Mutations in a minibinder against a Micrococcaceae oxidoreductase

The target is an NAD(P)H-dependent oxidoreductase from Micrococcaceae.

Target sequence: MTEHNDTTADQLPRLGVVIGSIRTPRKADSVADWVRKHLEAHDYPAEFTVLDLKDFELPPLEHFNQHSDQHAPADLVRWRDAVDGCEGFLFITPEYNRAAPGYFKNAYDLLDVQWKHKPVGFISYGGVGGARAVDQWRVSMAPYGMYTIGQQILLYNRYDFDSDTLQVNDRHEKSLGKLLEELHRLTVATRPLRQN

Starting binder sequence: VKELLRIFRAKLAAIKKIEDLDKREDKLELLLQEMFEVFYDIEQAVENSPFGDTPAGKQFLKDLRADQKELRDEIEEAFKEVTEEEKAQ

Co-folded model of the target and the binder:
Amino acid sequence: MTEHNDTTADQLPRLGVVIGSIRTPRKADSVADWVRKHLEAHDYPAEFTVLDLKDFELPPLEHFNQHSDQHAPADLVRWRDAVDGCEGFLFITPEYNRAAPGYFKNAYDLLDVQWKHKPVGFISYGGVGGARAVDQWRVSMAPYGMYTIGQQILLYNRYDFDSDTLQVNDRHEKSLGKLLEELHRLTVATRPLRQN
Amino acid sequence: VKELLRIFRAKLAAIKKIEDLDKREDKLELLLQEMFEVFYDIEQAVENSPFGDTPAGKQFLKDLRADQKELRDEIEEAFKEVTEEEKAQ
């Protein structure tokens, strides 16, 4: 008799789609809408949650020691719990002044163990596709135990957008499919590293 | 600019000969990124100079952007060729 009662492999991974701009208006809305439509058109074995930084009023890192602050603001607690509940991430990130956006970097810096042993993929945008912001994200994440996916999607302001509206083509759709499949595969593969 | 297009087209031609479709696609992505970075740097240098405010400078920028679009379209067509070859396998 071979009865299977291990449910760990059957749990769908929870993946966070992080919208890393708090501007109004923002290109990130059109990018996030593209991701949502792609996810609706395909049956990924994962649960996707949108983490929109605009929904979180986060304090500067310099105001808090996350190891000793017993009175953390409610939105910081919400942010921490939302990130902790995800096993992998898709960052939608602009590039500001050849770097990651300050608010997004601060949101990242406010947490610690909640990122550990979790993969992340990137969709970036900017004048040169956000490549420099992603380079900095990779450097920031390496010592603290995140696994950055080598494939990335670079969206170029001049050629991929009409004003703030993303103009996707078949290459973009193929790239998103490959990125999401790799994110899912790596999230499942690294799950043992996150379990006690 | 004319010499720059020749260089990128030579690189594209070499990449299109790569038999491993995954490697070819990876090289196409890197070429696209390199092309955008080079053209962006030239565009910024001109836009941030007094030349960029002259009619000749504005025409230079218009021609630069048209050349970049043409090269982008050539690289995008190469991406489409990868997809078609994958379907045939």
């Amino acid at each position: 008799m071979t009865e299977h009662n291990d449910t760990t492999a059957d749990q769908l991974p929870r993946l966070g789609v992080v919208i890393g701009s708090i501007r109004t208006p923002r290109k990130a809305d059109s990018v996030a809408d593209w991701v949502r439509k792609h996810l609706e058109a395909h049956d990924y074995p994962a649960e996707f949650t949108v983490l929109d930084l605009k929904d979180f009023e986060l304090p500067p890192l310099e105001h808090f020691n996350q190891h000793s602050d017993q009175h953390a603001p409610a939105d910081l607690v919400r942010w921490r719990d939302a990130v902790d509940g995800c096993e992998g991430f898709l960052f939608i990130t602009p590039e500001y002044n050849r770097a990651a956006p300050g608010y997004f970097k601060n949101a990242y810096d406010l947490l610690d163990v909640q990122w550990k042993h979790k993969p992340v993929g990137f969709i970036s945008y900017g004048g040169v596709g956000g490549a420099r912001a992603v380079d900095q994200w990779r450097v920031s994440m390496a010592p603290y135990g995140m696994y950055t996916i080598g494939q990335q999607i670079l969206l170029y302001n001049r050629y991929d957008f009409d004003s703030d509206t993303l103009q996707v083509n078949d290459r973009h759709e193929k790239s998103l499919g490959k990125l999401l499949e790799e994110l899912h595969r790596l999230t499942v593969a690294t799950r043992p590293l996150r379990q006690n | 600019v004319k010499e720059l297009l020749r260089i990128f087209r030579a690189k594209l031609a070499a990449i299109k000969k790569i038999e491993d479709l995954d490697k070819r696609e990876d090289k196409l992505e890197l070429l696209l990124q390199e092309m955008f970075e080079v053209f962006y740097d030239i565009e910024q240098a001109v836009e941030n100079s007094p030349f960029g405010d002259t009619p000749a400078g504005k025409q230079f920028l218009k021609d630069l952007r048209a050349d970049q679009k043409e090269l982008r379209d050539e690289i995008e067509e190469a991406f489409k060729e990868v997809t078609e070859e994958e379907k045939a396998q």

All structures and outcomes here are computed rather than measured, so each statement about binding is a prediction drawn from a modeled interface.

The first candidate carries K69I in the binder's third helix, and predicted binding is essentially unchanged from its parent, the starting design. Lys69 only grazes the target's Tyr159, whereas isoleucine rests against it. The added nonpolar contact brings no clear benefit, and the mutation is not kept.

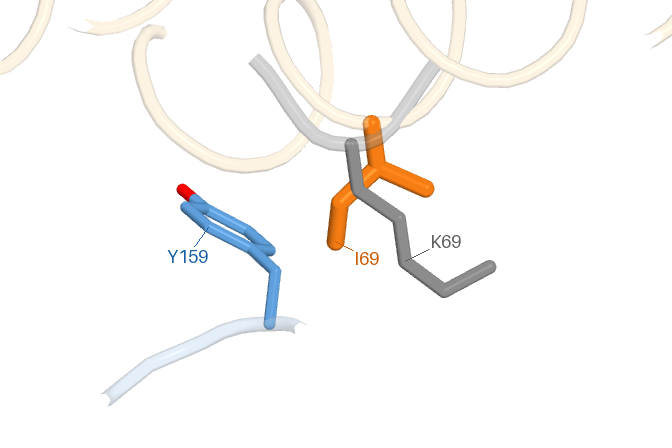
K69I beside target Tyr159, with the old side chain in gray, the new one in orange and the target in blue. In every panel, a dashed line is a polar contact in that particular model; the text follows the consensus of the predictions, so the two can differ.

Y40V/Q68Y/F79W ranks worse than the parent. In the binder's second helix, Tyr40 covers target Gly127 and Val128, while the smaller valine reaches only Val128. Tyr68 stays against target Tyr159 but lacks the hydrogen bond that Gln68 makes. Trp79 extends from target Arg171 onto Asp170 and Lys174, so the losses may outweigh this wider contact, although the three effects cannot be separated.

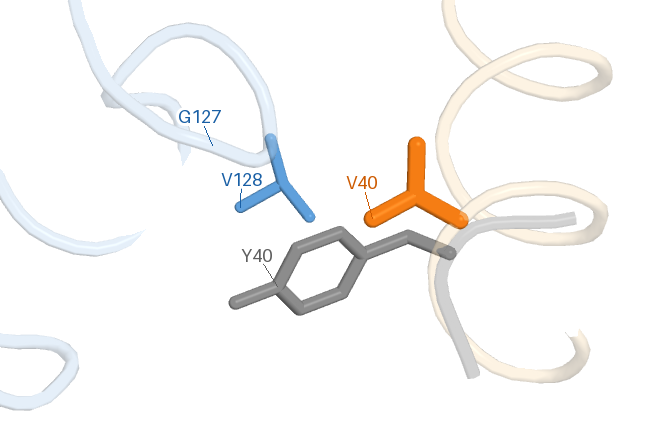
Y40V with target Gly127 and Val128.

With Q33K, in the second helix, predicted binding stays about the same. Lysine lies against the target's Leu154 as glutamine does, probably through the hydrocarbon part of its side chain. A salt bridge also appears between binder Asp41 and target Arg132, without evident benefit.

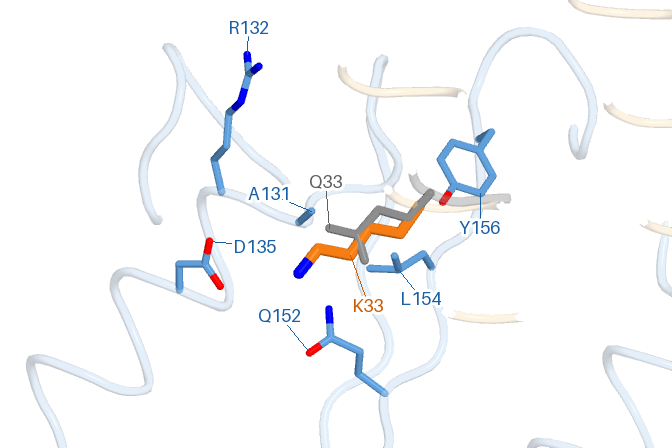
Q33K among target residues including Ala131, Arg132, Leu154 and Tyr156.

E37N/F79Q/E86L is strongly disfavored by the calculation. In the parent, Glu37 and Glu86 form salt bridges with target Arg132 and Lys174, and Phe79 leans on target Arg171. The candidate cannot be placed reliably on the target, so its contacts are unknown. Removing two acids and an aromatic ring from a basic surface may be too much at once.

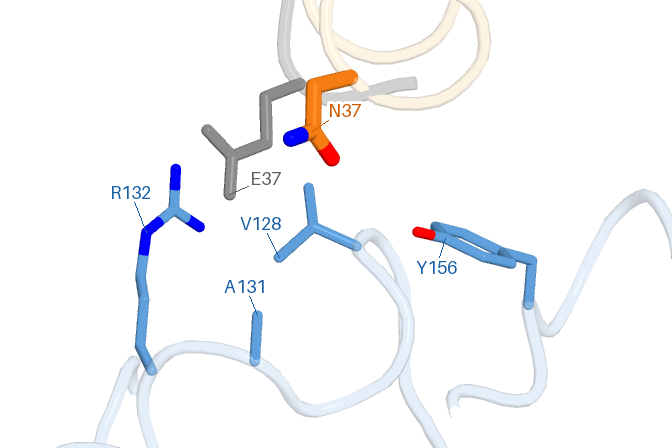
E37N with target Val128, Ala131, Arg132 and Tyr156.

The candidate F36L/R65Y/E76W is predicted to bind much more weakly. Leu36 still meets the target's Tyr156 and Tyr159, though without an aromatic ring, and Tyr65 removes a positive charge beside target Arg158. Trp76 touches target Arg171 but cannot replace the salt bridge made by Glu76. Binder Arg72 also loses its bridge to target Asp160, so weaker charge pairing is a plausible contributor.

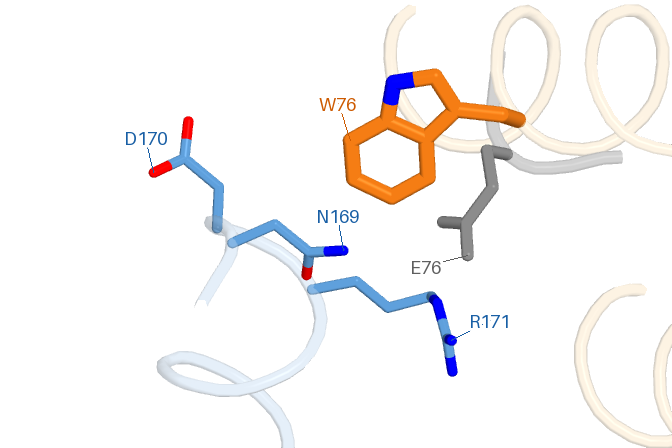
E76W beside target Asn169, Asp170 and Arg171.

For E25W/Q33T/F36W, predicted binding is reduced. Glu25, in the second helix, pairs with the target's Lys174 and Lys178; tryptophan lies against both, and against Arg171, but offers no countercharge. Thr33 and Trp36 keep the partners of the residues they replace. Binder Asp26 picks up a bridge to target Lys178, which apparently does not make up the difference.

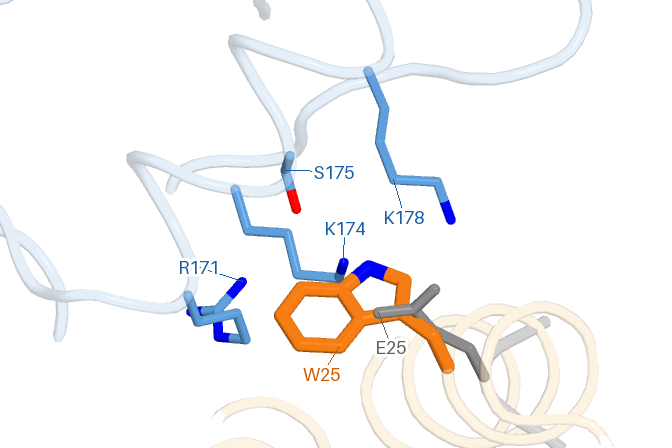
E25W with target Arg171, Lys174, Ser175 and Lys178.

Q68M/F79Y/E86R, all in the third helix, ranks level with the parent. Met68 keeps contact with target Tyr159 without the hydrogen bond, and Tyr79 stays on target Arg171. Arg86 turns a salt bridge with target Lys174 into a meeting of like charges. The lost interactions seem dispensable, unless gains such as a hydrogen bond from binder Arg72 to the backbone of target Tyr159 offset them.

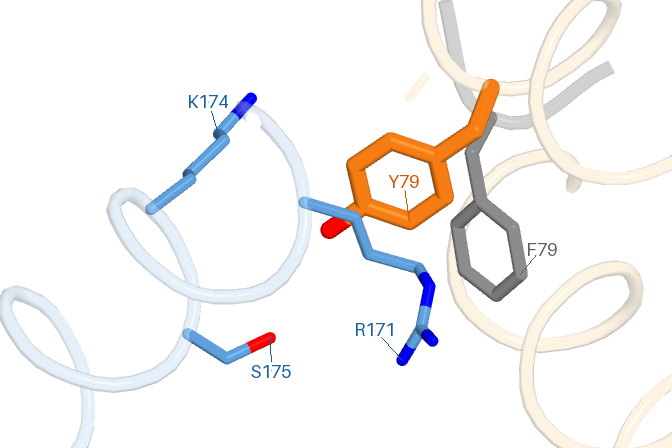
F79Y near target Arg171, Lys174 and Ser175.

E29A/E43Y/K69Y is predicted to bind more weakly. Glu29 and Glu43 form salt bridges with target Arg171 and Arg158, respectively, and neither replacement holds a lasting contact. Tyr69 settles against target Tyr159, but that probably counts for less than the missing charge pairs.

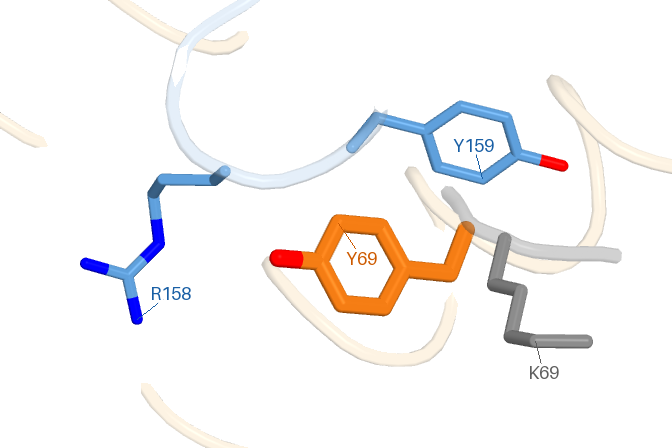
K69Y beside target Arg158 and Tyr159.

E37L leaves predicted binding about where it is. Leucine preserves the contact with target Val128 and gives up the salt bridge to target Arg132, which pairs with binder Asp41 instead. This neighboring acid, one helical turn away, may be why Glu37 can be replaced.

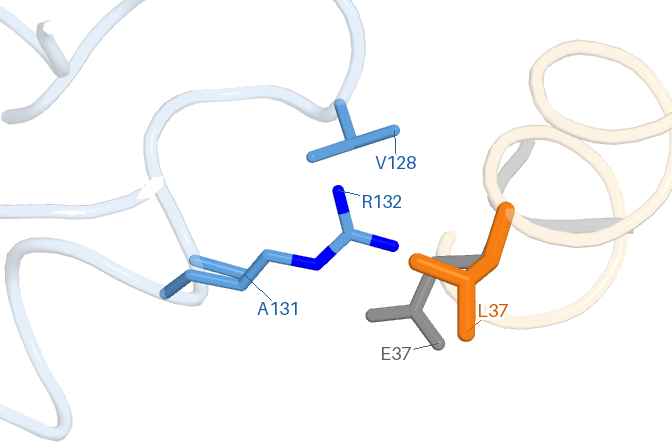
E37L with target Val128, Ala131 and Arg132.

The single mutation E25K ranks worse. The salt bridges to target Lys174 and Lys178 disappear, and Lys25 finds no stable partner. With nothing else mutated, this is direct evidence that the calculation prefers glutamate to lysine here, most likely because it complements the two positive charges.

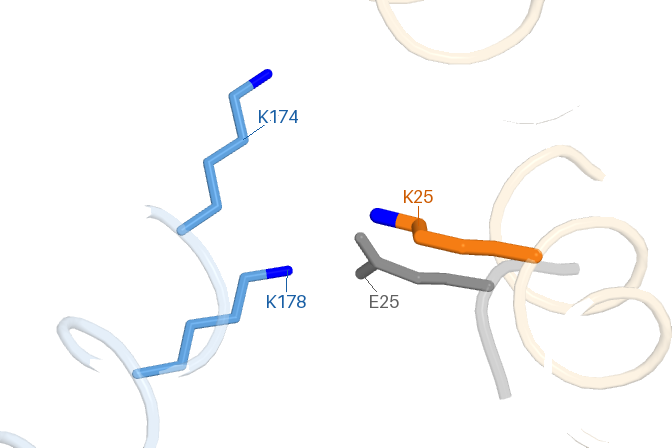
E25K with target Lys174 and Lys178.

Predicted binding is sharply reduced by E29H/Y40D/E76Q. Both glutamates pair with target Arg171 in the parent; now His29 merely brushes target Ser175, and Gln76 hydrogen-bonds to target Tyr159. Asp40 gains a bridge to target Arg132, while binder Gln68 loses its hold on Tyr159 and binder Arg72 its bridge to target Asp160. Stripping Arg171 of both acidic partners is a likely cause, though it is not tested alone.

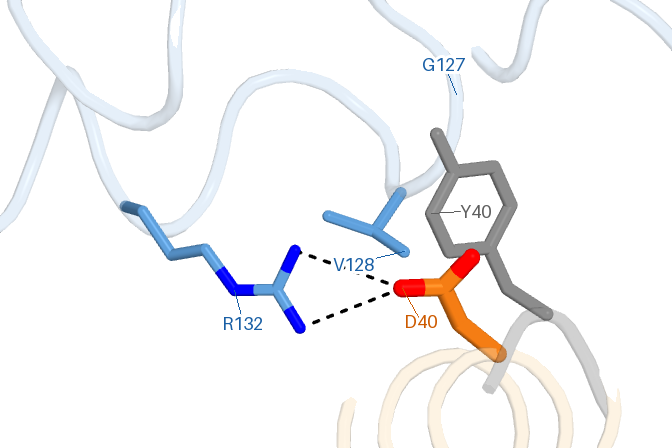
Y40D with target Gly127, Val128 and Arg132.

R65E/Q68L/F79Q is neither favored nor disfavored. Glu65 removes the like charge beside target Arg158 but forms no lasting contact of its own. Leu68 and Gln79 remain against target Tyr159 and Arg171, respectively, with the hydrogen bond at position 68 lost. These positions may be tolerant, or small gains and losses may cancel.

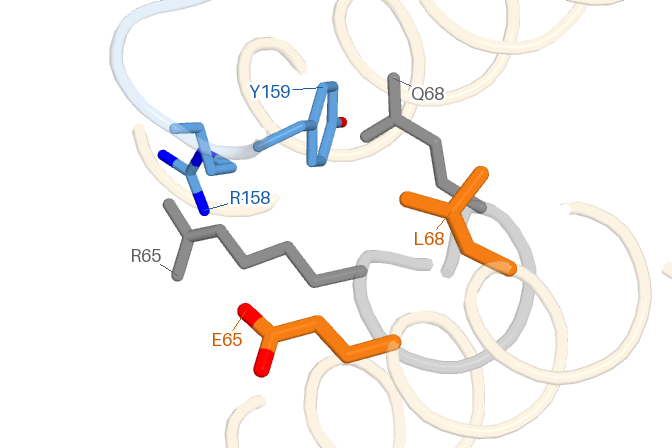
Q68L and R65E beside target Arg158 and Tyr159.

R65L is predicted to bind more tightly, and this candidate becomes the parent. Arg65 in the third helix presses a positive charge against target Arg158, whereas leucine is neutral and only skims Arg158 and Tyr159. Binder Gln68 gains a hydrogen bond to target Arg158, Lys69 a backbone hydrogen bond with target Tyr159, and Leu32 a contact with target Tyr156, while Thr83 loses its bond to target Lys174. Relief of repulsion, together with better seating of these residues, is a reasonable explanation. The earlier Tyr65 and Glu65 also remove the positive charge, but their companion mutations may hide any benefit.

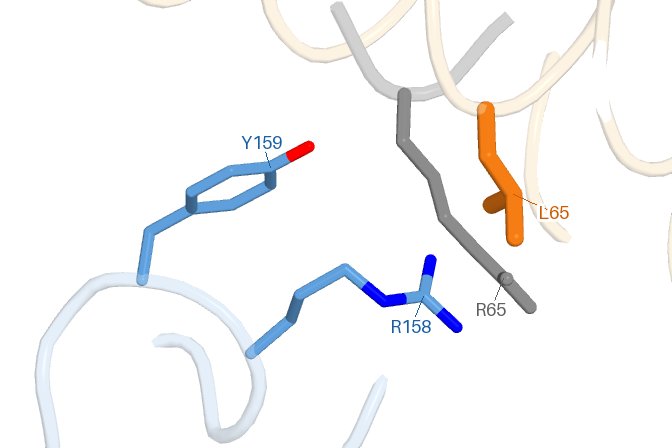
R65L beside target Arg158 and Tyr159.

On the new parent, L32Y/Q33M/F36V ranks worse. Tyr32 stays on target Tyr156, but Met33 keeps only target Leu154, where Gln33 now also reaches Ala131. Val36 touches Tyr156 alone, whereas Phe36 spans both target tyrosines, and binder Lys69 loses its contacts with target Tyr159. Thinner coverage of this nonpolar patch probably contributes.

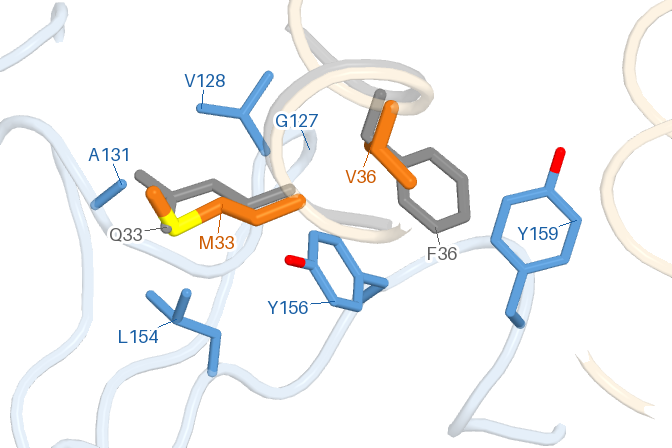
F36V and Q33M with target residues including Ala131, Leu154, Tyr156 and Tyr159.

With E25Q/L32W/K69Y, predicted binding is greatly reduced. Gln25 offers a hydrogen bond to target Lys174 in place of salt bridges to both Lys174 and Lys178. Trp32 lies on target Arg171 instead of Tyr156, and Tyr69 leaves target Tyr159 and scarcely reaches Arg158. The result fits a preference for an acid at position 25, although the two displaced aromatic side chains may share the blame.

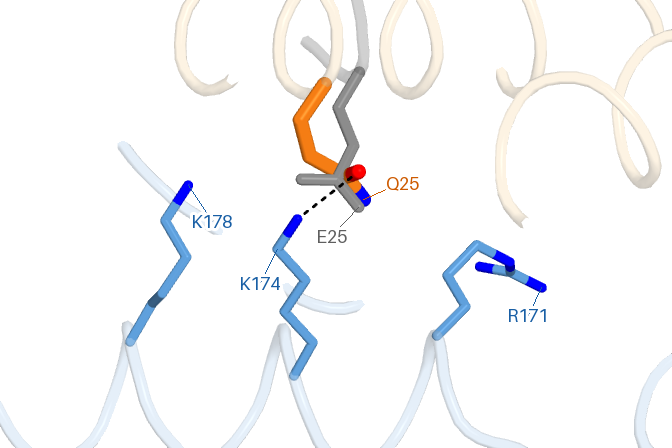
E25Q with target Arg171, Lys174 and Lys178.

E29Q/R72H/F79K ranks far worse than the parent. Gln29 loses the hydrogen bond that Glu29 makes here with target Ser175, and His72 keeps contact with target Tyr159 without the salt bridge to Asp160. Lys79 lies against target Arg171. Adding a positive charge near that arginine while removing an acid may be especially costly.

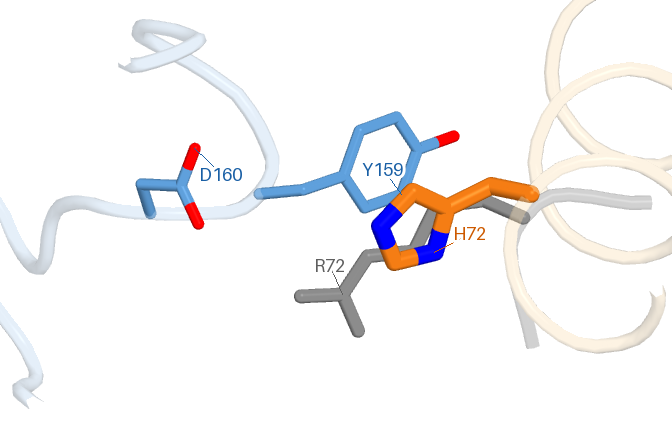
R72H beside target Tyr159 and Asp160.

For Q33K/Y40D/R72A, predicted binding is roughly unchanged. Lys33 retains target Leu154, and Asp40 trades contact with target Gly127 for salt bridges to Arg98 and Arg132. Ala72 loses the bridge to target Asp160 but still touches Tyr159 and forms a backbone hydrogen bond with it. The new pairs may balance the losses, which suggests that neither Y40D nor loss of the Arg72 bridge alone explains the earlier large drops.

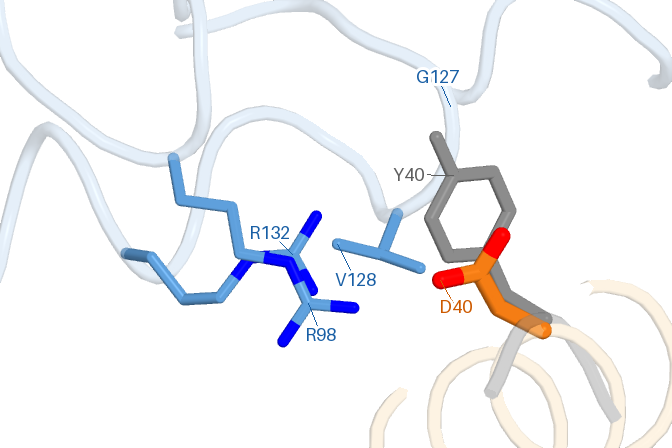
Y40D with target Arg98, Gly127, Val128 and Arg132.

L32M/Q33L/T83I is favored by the calculation and is carried forward. Met32 keeps the contact with target Tyr156. Leu33 sits against target Ala131 and Leu154, a natural setting for a nonpolar side chain, and adds a backbone hydrogen bond with Tyr156. Late in the third helix, Ile83 rests on target Asp170 and Arg171, where Thr83 has no persistent contact in the parent. Better packing at either site could account for the gain, and no single mutation can be credited.

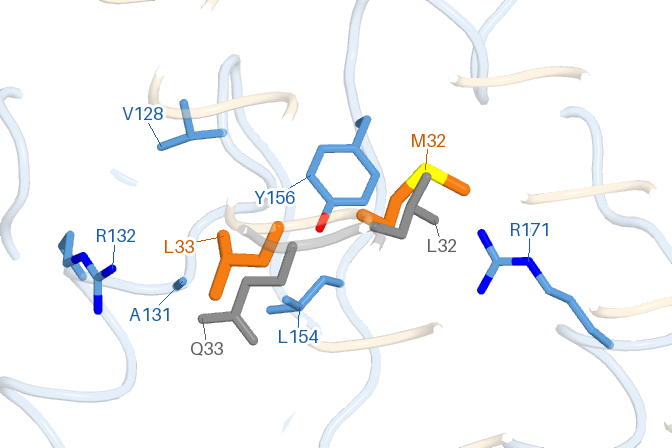
Q33L and L32M with target residues including Ala131, Leu154 and Tyr156.

The best design overall is this last candidate, which carries L32M/Q33L/R65L/T83I. It ranks far better than the starting design, and its interface is modeled with confidence.

Final binder sequence: VKELLRIFRAKLAAIKKIEDLDKREDKLELLMLEMFEVFYDIEQAVENSPFGDTPAGKQFLKDLLADQKELRDEIEEAFKEVIEEEKAQ

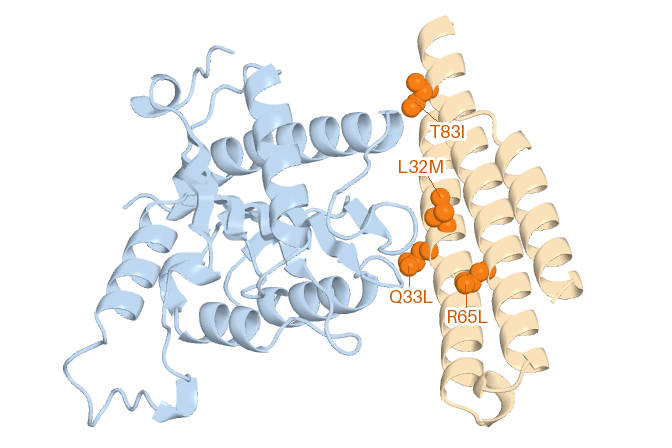
The final complex, with the target in pale blue, the binder in pale orange and the side chains that differ from the start as orange spheres.

The predictions favor a binder that covers the target's Ala131, Leu154, Tyr156 and Tyr159 with nonpolar side chains and meets the surrounding basic residues with acids. Binder Met32, Leu33 and Phe36 supply that cover, with Gln68, Lys69 and Arg72 gathered around target Tyr159, and Phe79 and Ile83 lying along target Arg171. Single mutations support two choices: glutamate at binder position 25, facing target Lys174 and Lys178, and a neutral leucine at position 65, beside target Arg158. Binder Glu29, Phe36 and Glu76 are also worth keeping, since every candidate that replaces one ranks worse, though always alongside other mutations.

Binder positions 37, 40, 68, 69, 72, 79 and 86 each accept at least one substitution with little predicted change, but several of these are seen only in combination. The calculation tends to disfavor placing a positive charge at position 25 or 65, withdrawing the acids around target Arg171, replacing the phenylalanine that spans the two target tyrosines, and exchanging salt-bridging glutamates for bulky aromatic residues.